The target was the EC51a protein from the fungus Colletotrichum, and the sequence used may represent a single domain of it. Its binding site consisted of a helical face with both acidic and hydrophobic side chains, a neighboring strand and the adjoining loops.

Target sequence: MRFLQLLAYCAAASGLALPKPDTELAVRAPGDLATTKSQAFDADGILSRDSSAAWIEAEKVVGTLSHNTNYYFMSCNKAYPGQKGMTPSQQYTIDETGCLHVGLIIGKTAVFQKKFKASYLHVRRLADNPNTWTQTRHDWDEVKRMQRIDYGGTTSSSKGNLDRVVRKGEEWIALSGGQYSEDWNCLAYYRFMASKL

Starting nanobody (VHH) binder: QVQLVESGGGLVQAGGSLRLSCAASGFTFSIAAMGWYRQAPGKQRELVAAIFSTGYPLYADFVKGRFTISRGNAKNTVYLQMNSLSVEDTAVYYCATLARNRDTYSSRLYWGQGTQVTVSS

Co-folded model of the target and the binder:
Amino acid sequence: MRFLQLLAYCAAASGLALPKPDTELAVRAPGDLATTKSQAFDADGILSRDSSAAWIEAEKVVGTLSHNTNYYFMSCNKAYPGQKGMTPSQQYTIDETGCLHVGLIIGKTAVFQKKFKASYLHVRRLADNPNTWTQTRHDWDEVKRMQRIDYGGTTSSSKGNLDRVVRKGEEWIALSGGQYSEDWNCLAYYRFMASKL
Amino acid sequence: QVQLVESGGGLVQAGGSLRLSCAASGFTFSIAAMGWYRQAPGKQRELVAAIFSTGYPLYADFVKGRFTISRGNAKNTVYLQMNSLSVEDTAVYYCATLARNRDTYSSRLYWGQGTQVTVSS
Repeated sequence: MRFLQLLAYCAAASGLALPKPDTELAVRAPGDLATTKSQAFDADGILSRDSSAAWIEAEKVVGTLSHNTNYYFMSCNKAYPGQKGMTPSQQYTIDETGCLHVGLIIGKTAVFQKKFKASYLHVRRLADNPNTWTQTRHDWDEVKRMQRIDYGGTTSSSKGNLDRVVRKGEEWIALSGGQYSEDWNCLAYYRFMASKL
Repeated sequence: QVQLVESGGGLVQAGGSLRLSCAASGFTFSIAAMGWYRQAPGKQRELVAAIFSTGYPLYADFVKGRFTISRGNAKNTVYLQMNSLSVEDTAVYYCATLARNRDTYSSRLYWGQGTQVTVSS
């Protein structure tokens, strides 16, 4: 029963911990930026900095990243090929985005360190509290497994402040009243959050 | 453990007023959002009003200025002043909190037991 309830949620269908927990996150991609240092040290004689996994993923989607800038993205975990038993809300999310589960990635760049210091925020309906939404924040600054991220935009330091962003998610949960529907799901959460950035 | 204890419900004539109170414990009240929800028979539970840690209030459209939510952080208590009540306001009213885990920033909504409000015509 509780495992099936988790499968009925946007997060639950993708697994109990999103991004996929504890798999593949420990490996930095031999990234576009990190692998070229074998050719030279920079002009000041210091080694090229290793890009974080978060930086590499953000750069793939945005291109040239601005320094000290808040960026945000929609995270995407796709259904497995041939996956069945999706709820109408999950099918709606797939039809709209190609993703089974979505959430917000938001963070700030440190360009000279090639770091993207980011948080991943999403909502799930957990087995121990199935009549409401739980917002969860994860660090997203080193390596996270997402099948895709979609560029959302930039925001100011005040709007992108983590306490404020978390509070906006809490506003969404309050407005939902614990409902789960095509109007109250992980995609609705993302759209609401993006609208406040 | 989160505890929310509602009081102040009862029977009131249409046009009348009630003040609901909710005493809270088992979480850090000062950073939590607090809310009032209601559920009439056969209907889904719906937001009436919420108040965030900053003091910012949020009201459902049907409130139309008739209700006021407030919080007393020193007393860990949230209030709902309900004026100009009508029979459509008859419901069980639930206190709720968005209790945030300070270490992880995780948040979830917890419910009180509810207090009955009955508005007679």

All structures and effects on binding were computed, not measured. Residues were numbered sequentially along each chain, not by an antibody scheme. Mutations were made only in the binder, each round on the running best, which at first was the starting design.

Round 1 tested R100D/R108Y in CDR3, where R100 had formed a salt bridge with target E170, and R108 another with target D128. The predicted interface rated far worse than that of the running best. No reliable binding pose emerged. Losing both charge pairs was a plausible cause, although this round could not separate them.

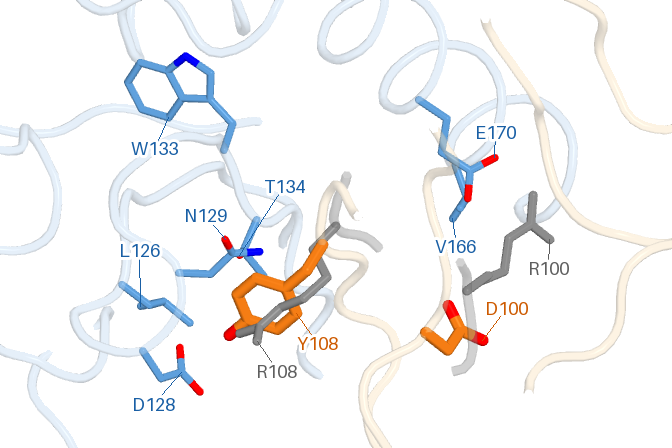
R100D/R108Y laid onto the earlier pose near target D128, T134, V166 and E170, with old side chains gray, new ones orange and target residues blue. The close-ups each come from a single predicted structure, whose polar contacts are dashed; the text counts only contacts that most of the models share.

Round 2 made R100D alone, replacing the arginine that paired with target E170 and lay against V166. In the model, this left the binder far worse at binding. Its placement became uncertain, probably because a short, negative side chain now faced an acidic patch in place of a long, positive one.

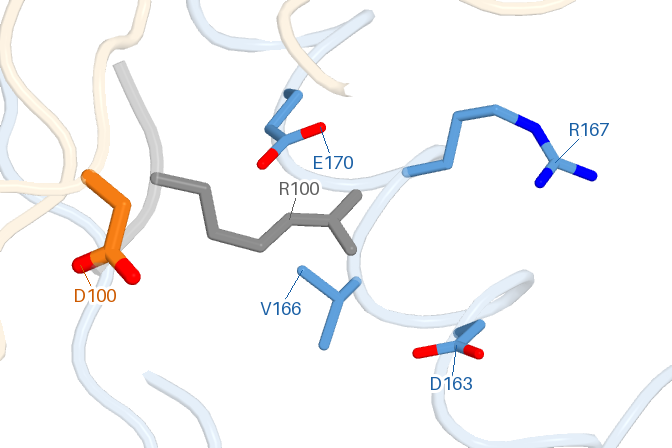
R100D laid onto the earlier pose, with target D163, V166, R167 and E170.

Round 3 introduced Y105W/L109I in CDR3. Y105 had contacted target R137, L162 and V166 and hydrogen-bonded to D163, while L109 had rested on target I173. The predicted effect was unfavorable for binding. W105 kept its neighbors but lost the hydrogen bond, and I109 met target T132 instead of I173. Framework Y37 and W111 also lost packing against target A174 and G177, respectively. Either the missing hydroxyl or the altered branching could have been responsible.

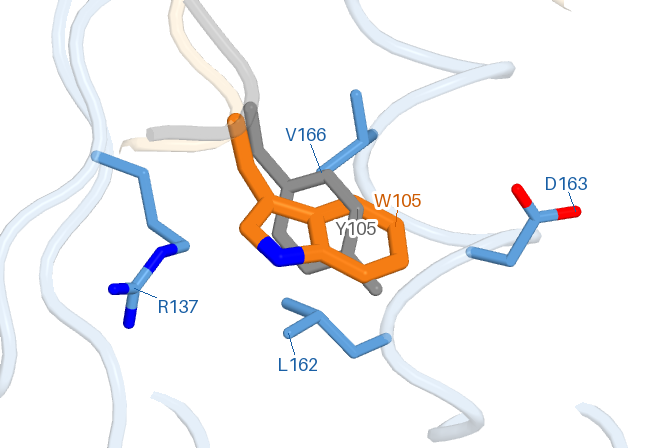
Y105W beside target R137, L162, D163 and V166.

Round 4 tested L98D/S107T in CDR3. L98 had sat against target E170, I173 and A174, and S107 had hydrogen-bonded to target E170 and, backbone to backbone, to Q135. The modelled interface fell far below that of the running best. The binder could not be placed with confidence. Burying a carboxylate beside E170 was probably costly, though L98D was not tested alone.

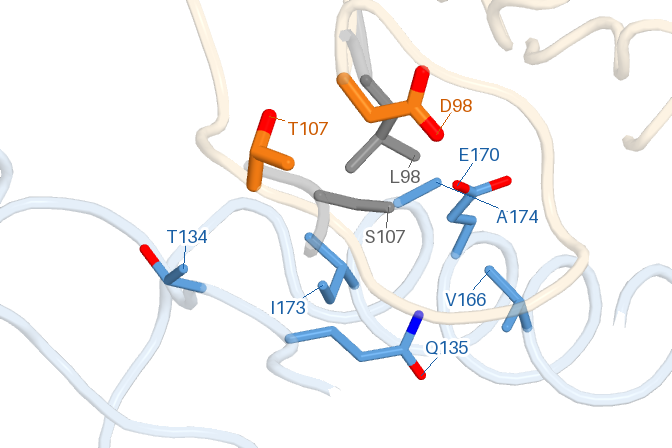
L98D/S107T laid onto the earlier pose, with target Q135, E170, I173 and A174.

Round 5 combined A50W/L98Y/Y105M. A50 in CDR2 had only grazed target A174, L98 had covered the helix around I173, and Y105 had reached from target R137 to D163. The variant was predicted to bind far more poorly. No dependable pose was found, perhaps because two added aromatic rings crowded the space around A174.

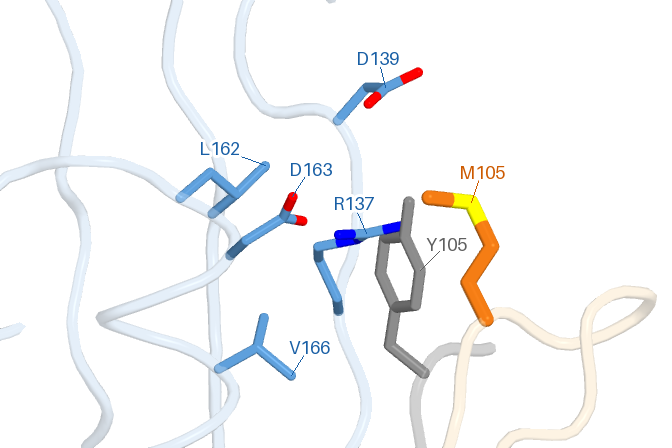
Y105M with target R137, L162, D163 and V166.

Round 6 made R108S, changing a residue that had paired with target D128 and both touched and hydrogen-bonded to T134. The computed effect on binding was unfavorable. Serine retained a hydrogen bond to T134 but lost the salt bridge and the packing, suggesting that the charge and reach of arginine mattered.

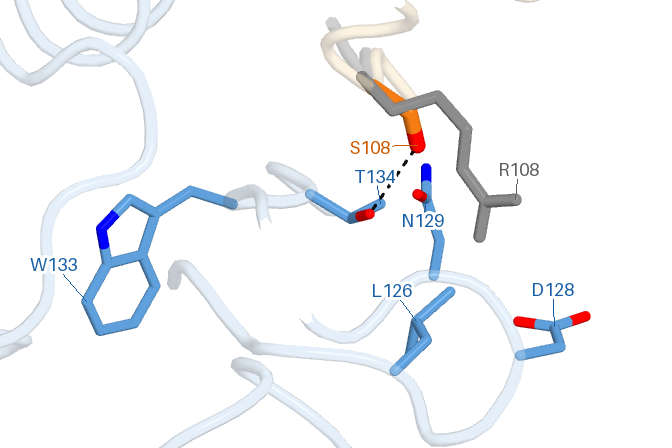
R108S with target D128, N129 and T134.

Round 7 tested A99L/T104D/S107T in CDR3. A99 had made no consistent target contact, T104 had brushed target R137, and S107 had bonded to Q135 and E170. The interface was predicted to be worse than that of the running best. All three new residues kept essentially the old contact pattern, which left the decline unexplained.

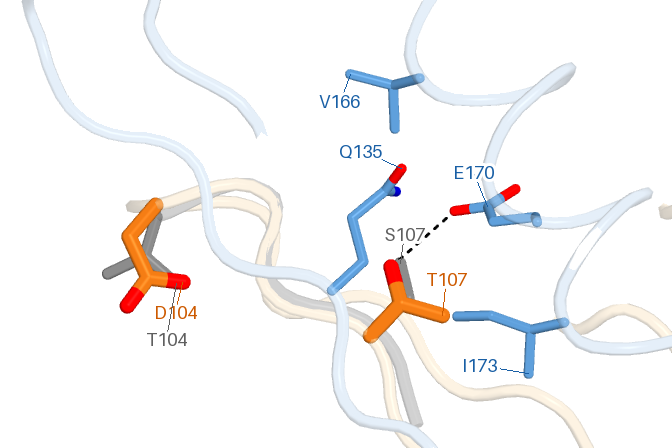
S107T and T104D with target Q135, V166, E170 and I173.

Round 8 introduced S107R at the serine lying between target Q135 on the strand and E170 on the helix. In the model, the mutation left the binder far less able to bind. No pose was well supported. Although arginine could in principle pair with E170, it was probably too large for this gap.

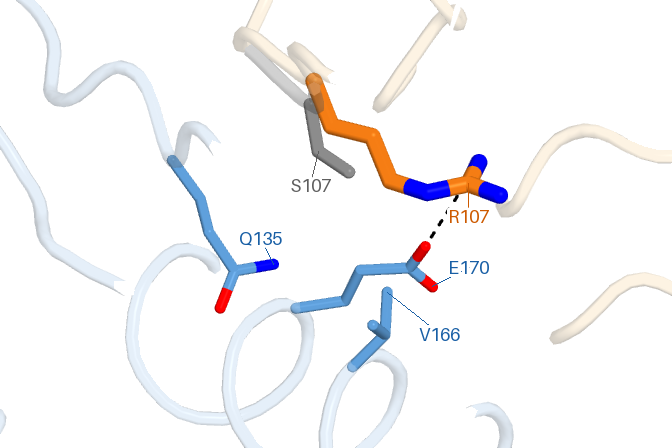
S107R with target Q135, V166 and E170.

Round 9 made F52N in CDR2, where the phenyl ring had lain across target R167, E170 and E171. The predicted effect was unfavorable for binding. The new contacts could not be assigned reliably, but a small polar amide would presumably cover less of the aliphatic portions of these charged side chains.

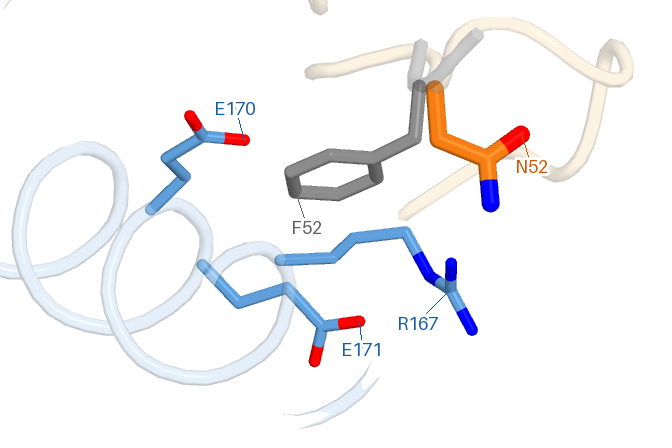
F52N laid onto the earlier pose, with target R167, E170 and E171.

Round 10 tested S106R/S107F/R108G. S106 had skimmed target Q135 and T136, S107 had bonded to Q135 and E170, and R108 had engaged D128 and T134. The computed interface was far poorer than that of the running best. No credible pose remained, consistent with the earlier results for enlarging residue 107 and shortening residue 108.

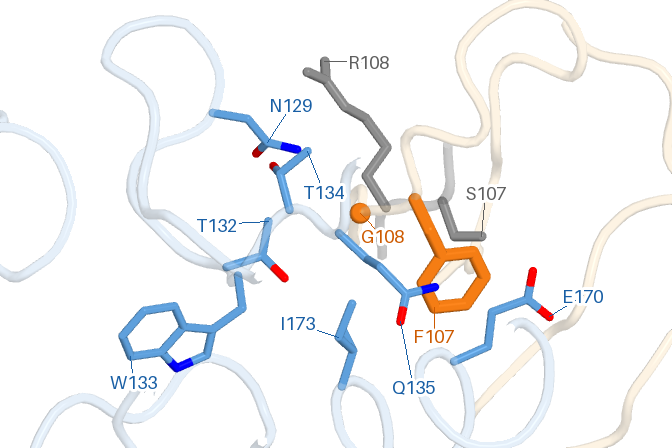
S107F and R108G with target T134, Q135, E170 and I173.

Round 11 made L109F at the leucine resting on target I173. In the model, this left the binder far better at binding, and the variant became the running best. F109 contacted both target T132 and I173, and its backbone hydrogen-bonded to N129. Binder T104 and S106 gained hydrogen bonds to target R137, while W111 lost contact with G177. The ring may have helped seat this version of CDR3 along the strand.

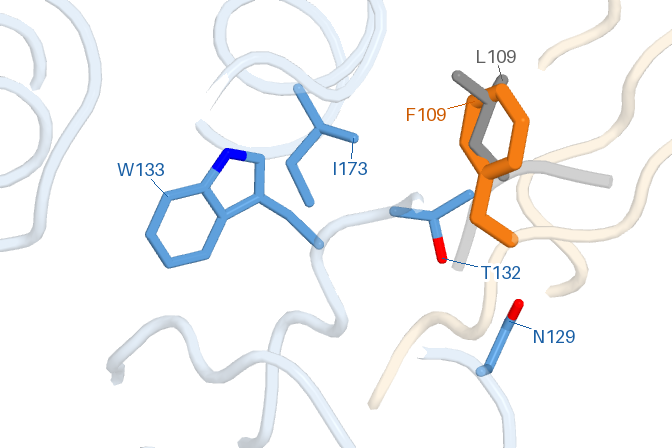
L109F with target N129, T132, W133 and I173.

Round 12 tested R100K/Y105F/R108N. In the new running best, R100 had paired with target D163 and E170 and touched V166, Y105 had contacted R137, L162 and V166, and R108 had engaged L126 and D128. The predicted effect on binding was strongly unfavorable. K100 kept only the E170 salt bridge, F105 contacted only R137, and N108 scarcely reached T134. The hydrogen bonds from binder T104 and S106 to R137 also disappeared. Reduced pairing with the target's acidic residues probably contributed.

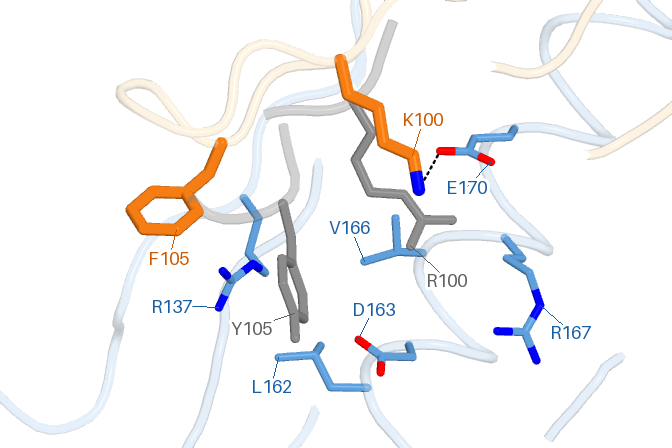
R100K and Y105F with target R137, D163, V166 and E170.

Round 13 introduced A99L/S106T. A99 had lacked a steady partner, whereas S106 had hydrogen-bonded to the backbone of target R137. The modelled interface rated below that of the running best. L99 found no partner either, T106 lost the bond, and the binder shifted. Y105, F109 and W111 gained contacts, but F52, T54 and L58 lost packing against the target helix, so the shift may have come at the expense of CDR2.

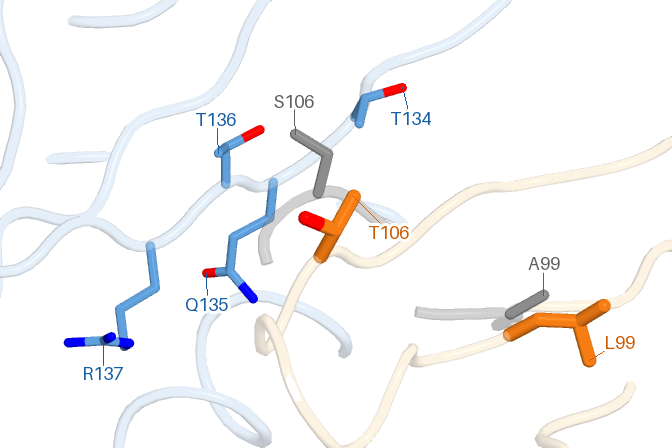
A99L/S106T with target T134, Q135, T136 and R137.

Round 14 combined A50V/S107G/F109R. A50 had lain at the edge of target A174, S107 had linked Q135 and E170, and F109 had covered T132 and I173. The variant was predicted to bind far worse. Its pose was unresolved. Glycine may have loosened the loop while removing the hydroxyl that bonded to E170, and arginine probably suited the hydrophobic I173 poorly.

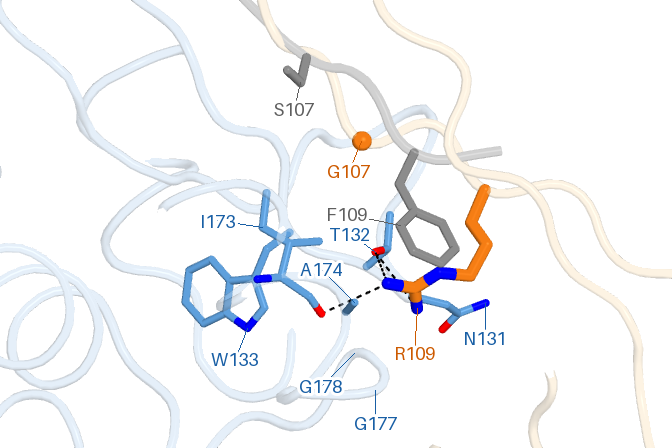
F109R and S107G with target T132, I173, A174 and G177.

Round 15 tested P57I/S106T. P57 in CDR2 had made no stable target contact, and S106 had bonded to the backbone of target R137. The computed effect was favorable for binding, and both mutations were carried forward. I57 also lacked a stable contact, and T106 only brushed the strand. Binder Y56 gained packing against target E171 and Y105 a hydrogen bond to D163, while R100 lost its D163 salt bridge and T104 its bond to R137. Since S106T had also appeared in round 13, replacing proline may have helped by letting CDR2 adjust, but no variant isolated it.

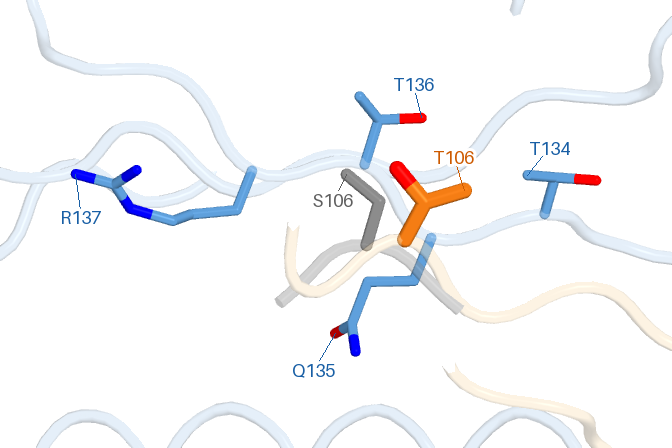
S106T with target T134, Q135, T136 and R137.

Round 16 introduced Y56L/A99L/F109L. Y56 in CDR2 had touched target E171, A99 still had no regular partner, and F109 had contacted target N129, T132 and I173. The predicted interface was far better than that of the running best, which this variant replaced. L56 kept the E171 contact, L99 made no steady contact, and L109 lay against I173 and G177 with a backbone hydrogen bond to T132. Framework Q44 newly engaged target Q179 and Y180, and R45 reached N131, although F52 lost E170 and Y105 lost L162 and D163. The wider framework contact may explain the gain. Earlier predictions had preferred phenylalanine at 109 and disfavored two variants containing A99L, so these effects probably depended on the surrounding sequence.

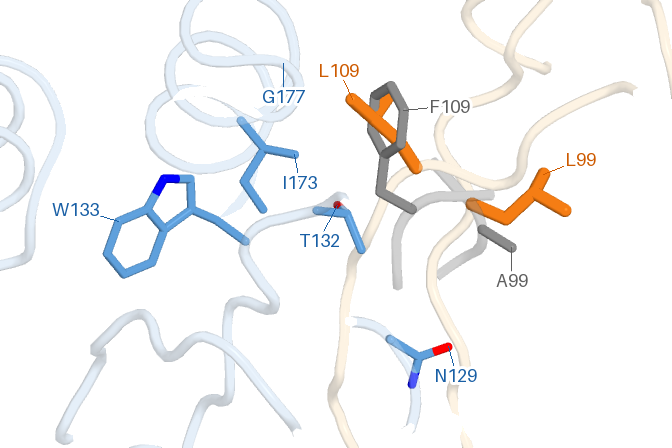
F109L and A99L with target N129, T132, I173 and G177.

Round 17 tested L98R/T104Y/Y105D. L98 had contacted target E170, I173 and A174, T104 had grazed T136, and Y105 had lain against R137 with a hydrogen bond between their backbones. In the model, the mutations left the binder far worse at binding. No trustworthy pose was obtained, plausibly because two packing residues had been replaced by charged ones.

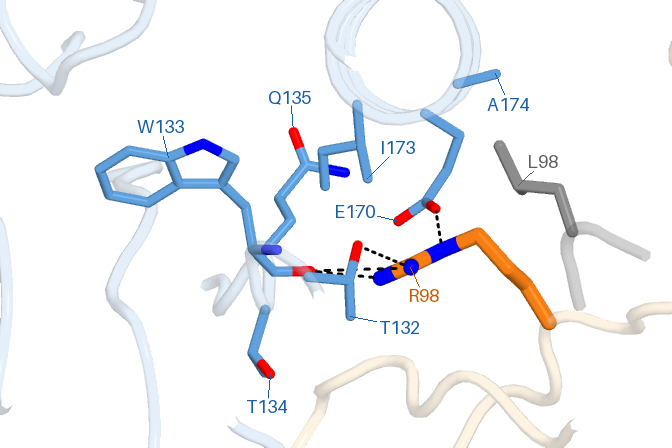
L98R with target Q135, E170, I173 and A174.

Round 18 made L56Y/Y105L/T106S. L56 had touched target E171, Y105 had engaged R137, and T106 had by now settled against T134 and T136. The predicted effect was unfavorable for binding. Y56 and L105 preserved their predecessors' contacts, but S106 met the strand only lightly. Binder R45 lost target N131 and G178, and F52 lost A174, while W111 regained G177. Looser strand and framework contacts were a likely cause, though no single mutation could be blamed.

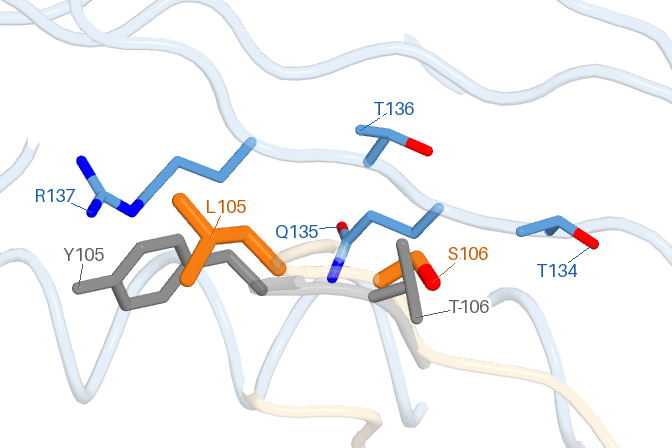
Y105L and T106S with target T134, Q135, T136 and R137.

The best design overall came from round 16 and differed from the start by Y56L/P57I/A99L/S106T, position 109 having returned to leucine. Its interface was modelled with confidence, and it was predicted to bind far better than the starting design.

Final sequence: QVQLVESGGGLVQAGGSLRLSCAASGFTFSIAAMGWYRQAPGKQRELVAAIFSTGLILYADFVKGRFTISRGNAKNTVYLQMNSLSVEDTAVYYCATLLRNRDTYTSRLYWGQGTQVTVSS

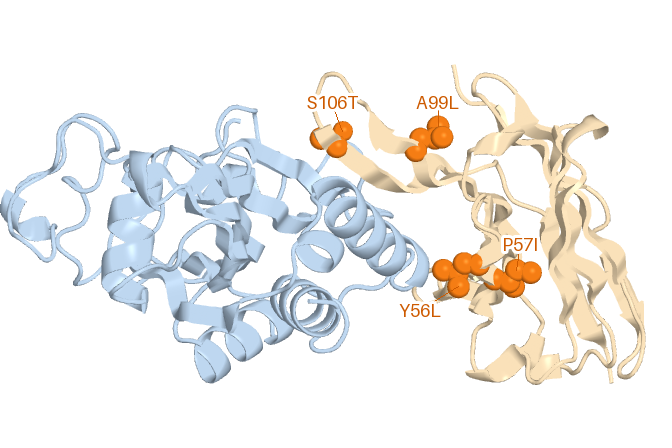
The whole final complex, with the target pale blue, the binder pale orange and the Y56L/P57I/A99L/S106T side chains as orange spheres.

Overall, the predictions favored a CDR3 that spanned the target's helix and strand. They preferred arginine at binder position 100, facing target D163 and E170, and arginine at 108, near T134 and the loop before it. A small serine suited 107, between target Q135 and E170. Leucine at 98 and, depending on context, leucine or phenylalanine at 109 covered target I173, while Y105 and T106 followed the strand, although the evidence for 98, 105 and 106 came only from combined mutations.

Outside CDR3, the best model placed nonpolar F52, L56, L58 and L47 against target E171, A174 and L175, and framework Y37, Q44, R45 and W111 extended the interface onto the loops. The predictions disfavored an acid at 100, bulk at 107 and short polar residues at 52 or 108. With less certainty, they also argued against charge at 98 or 109 and larger side chains at 50.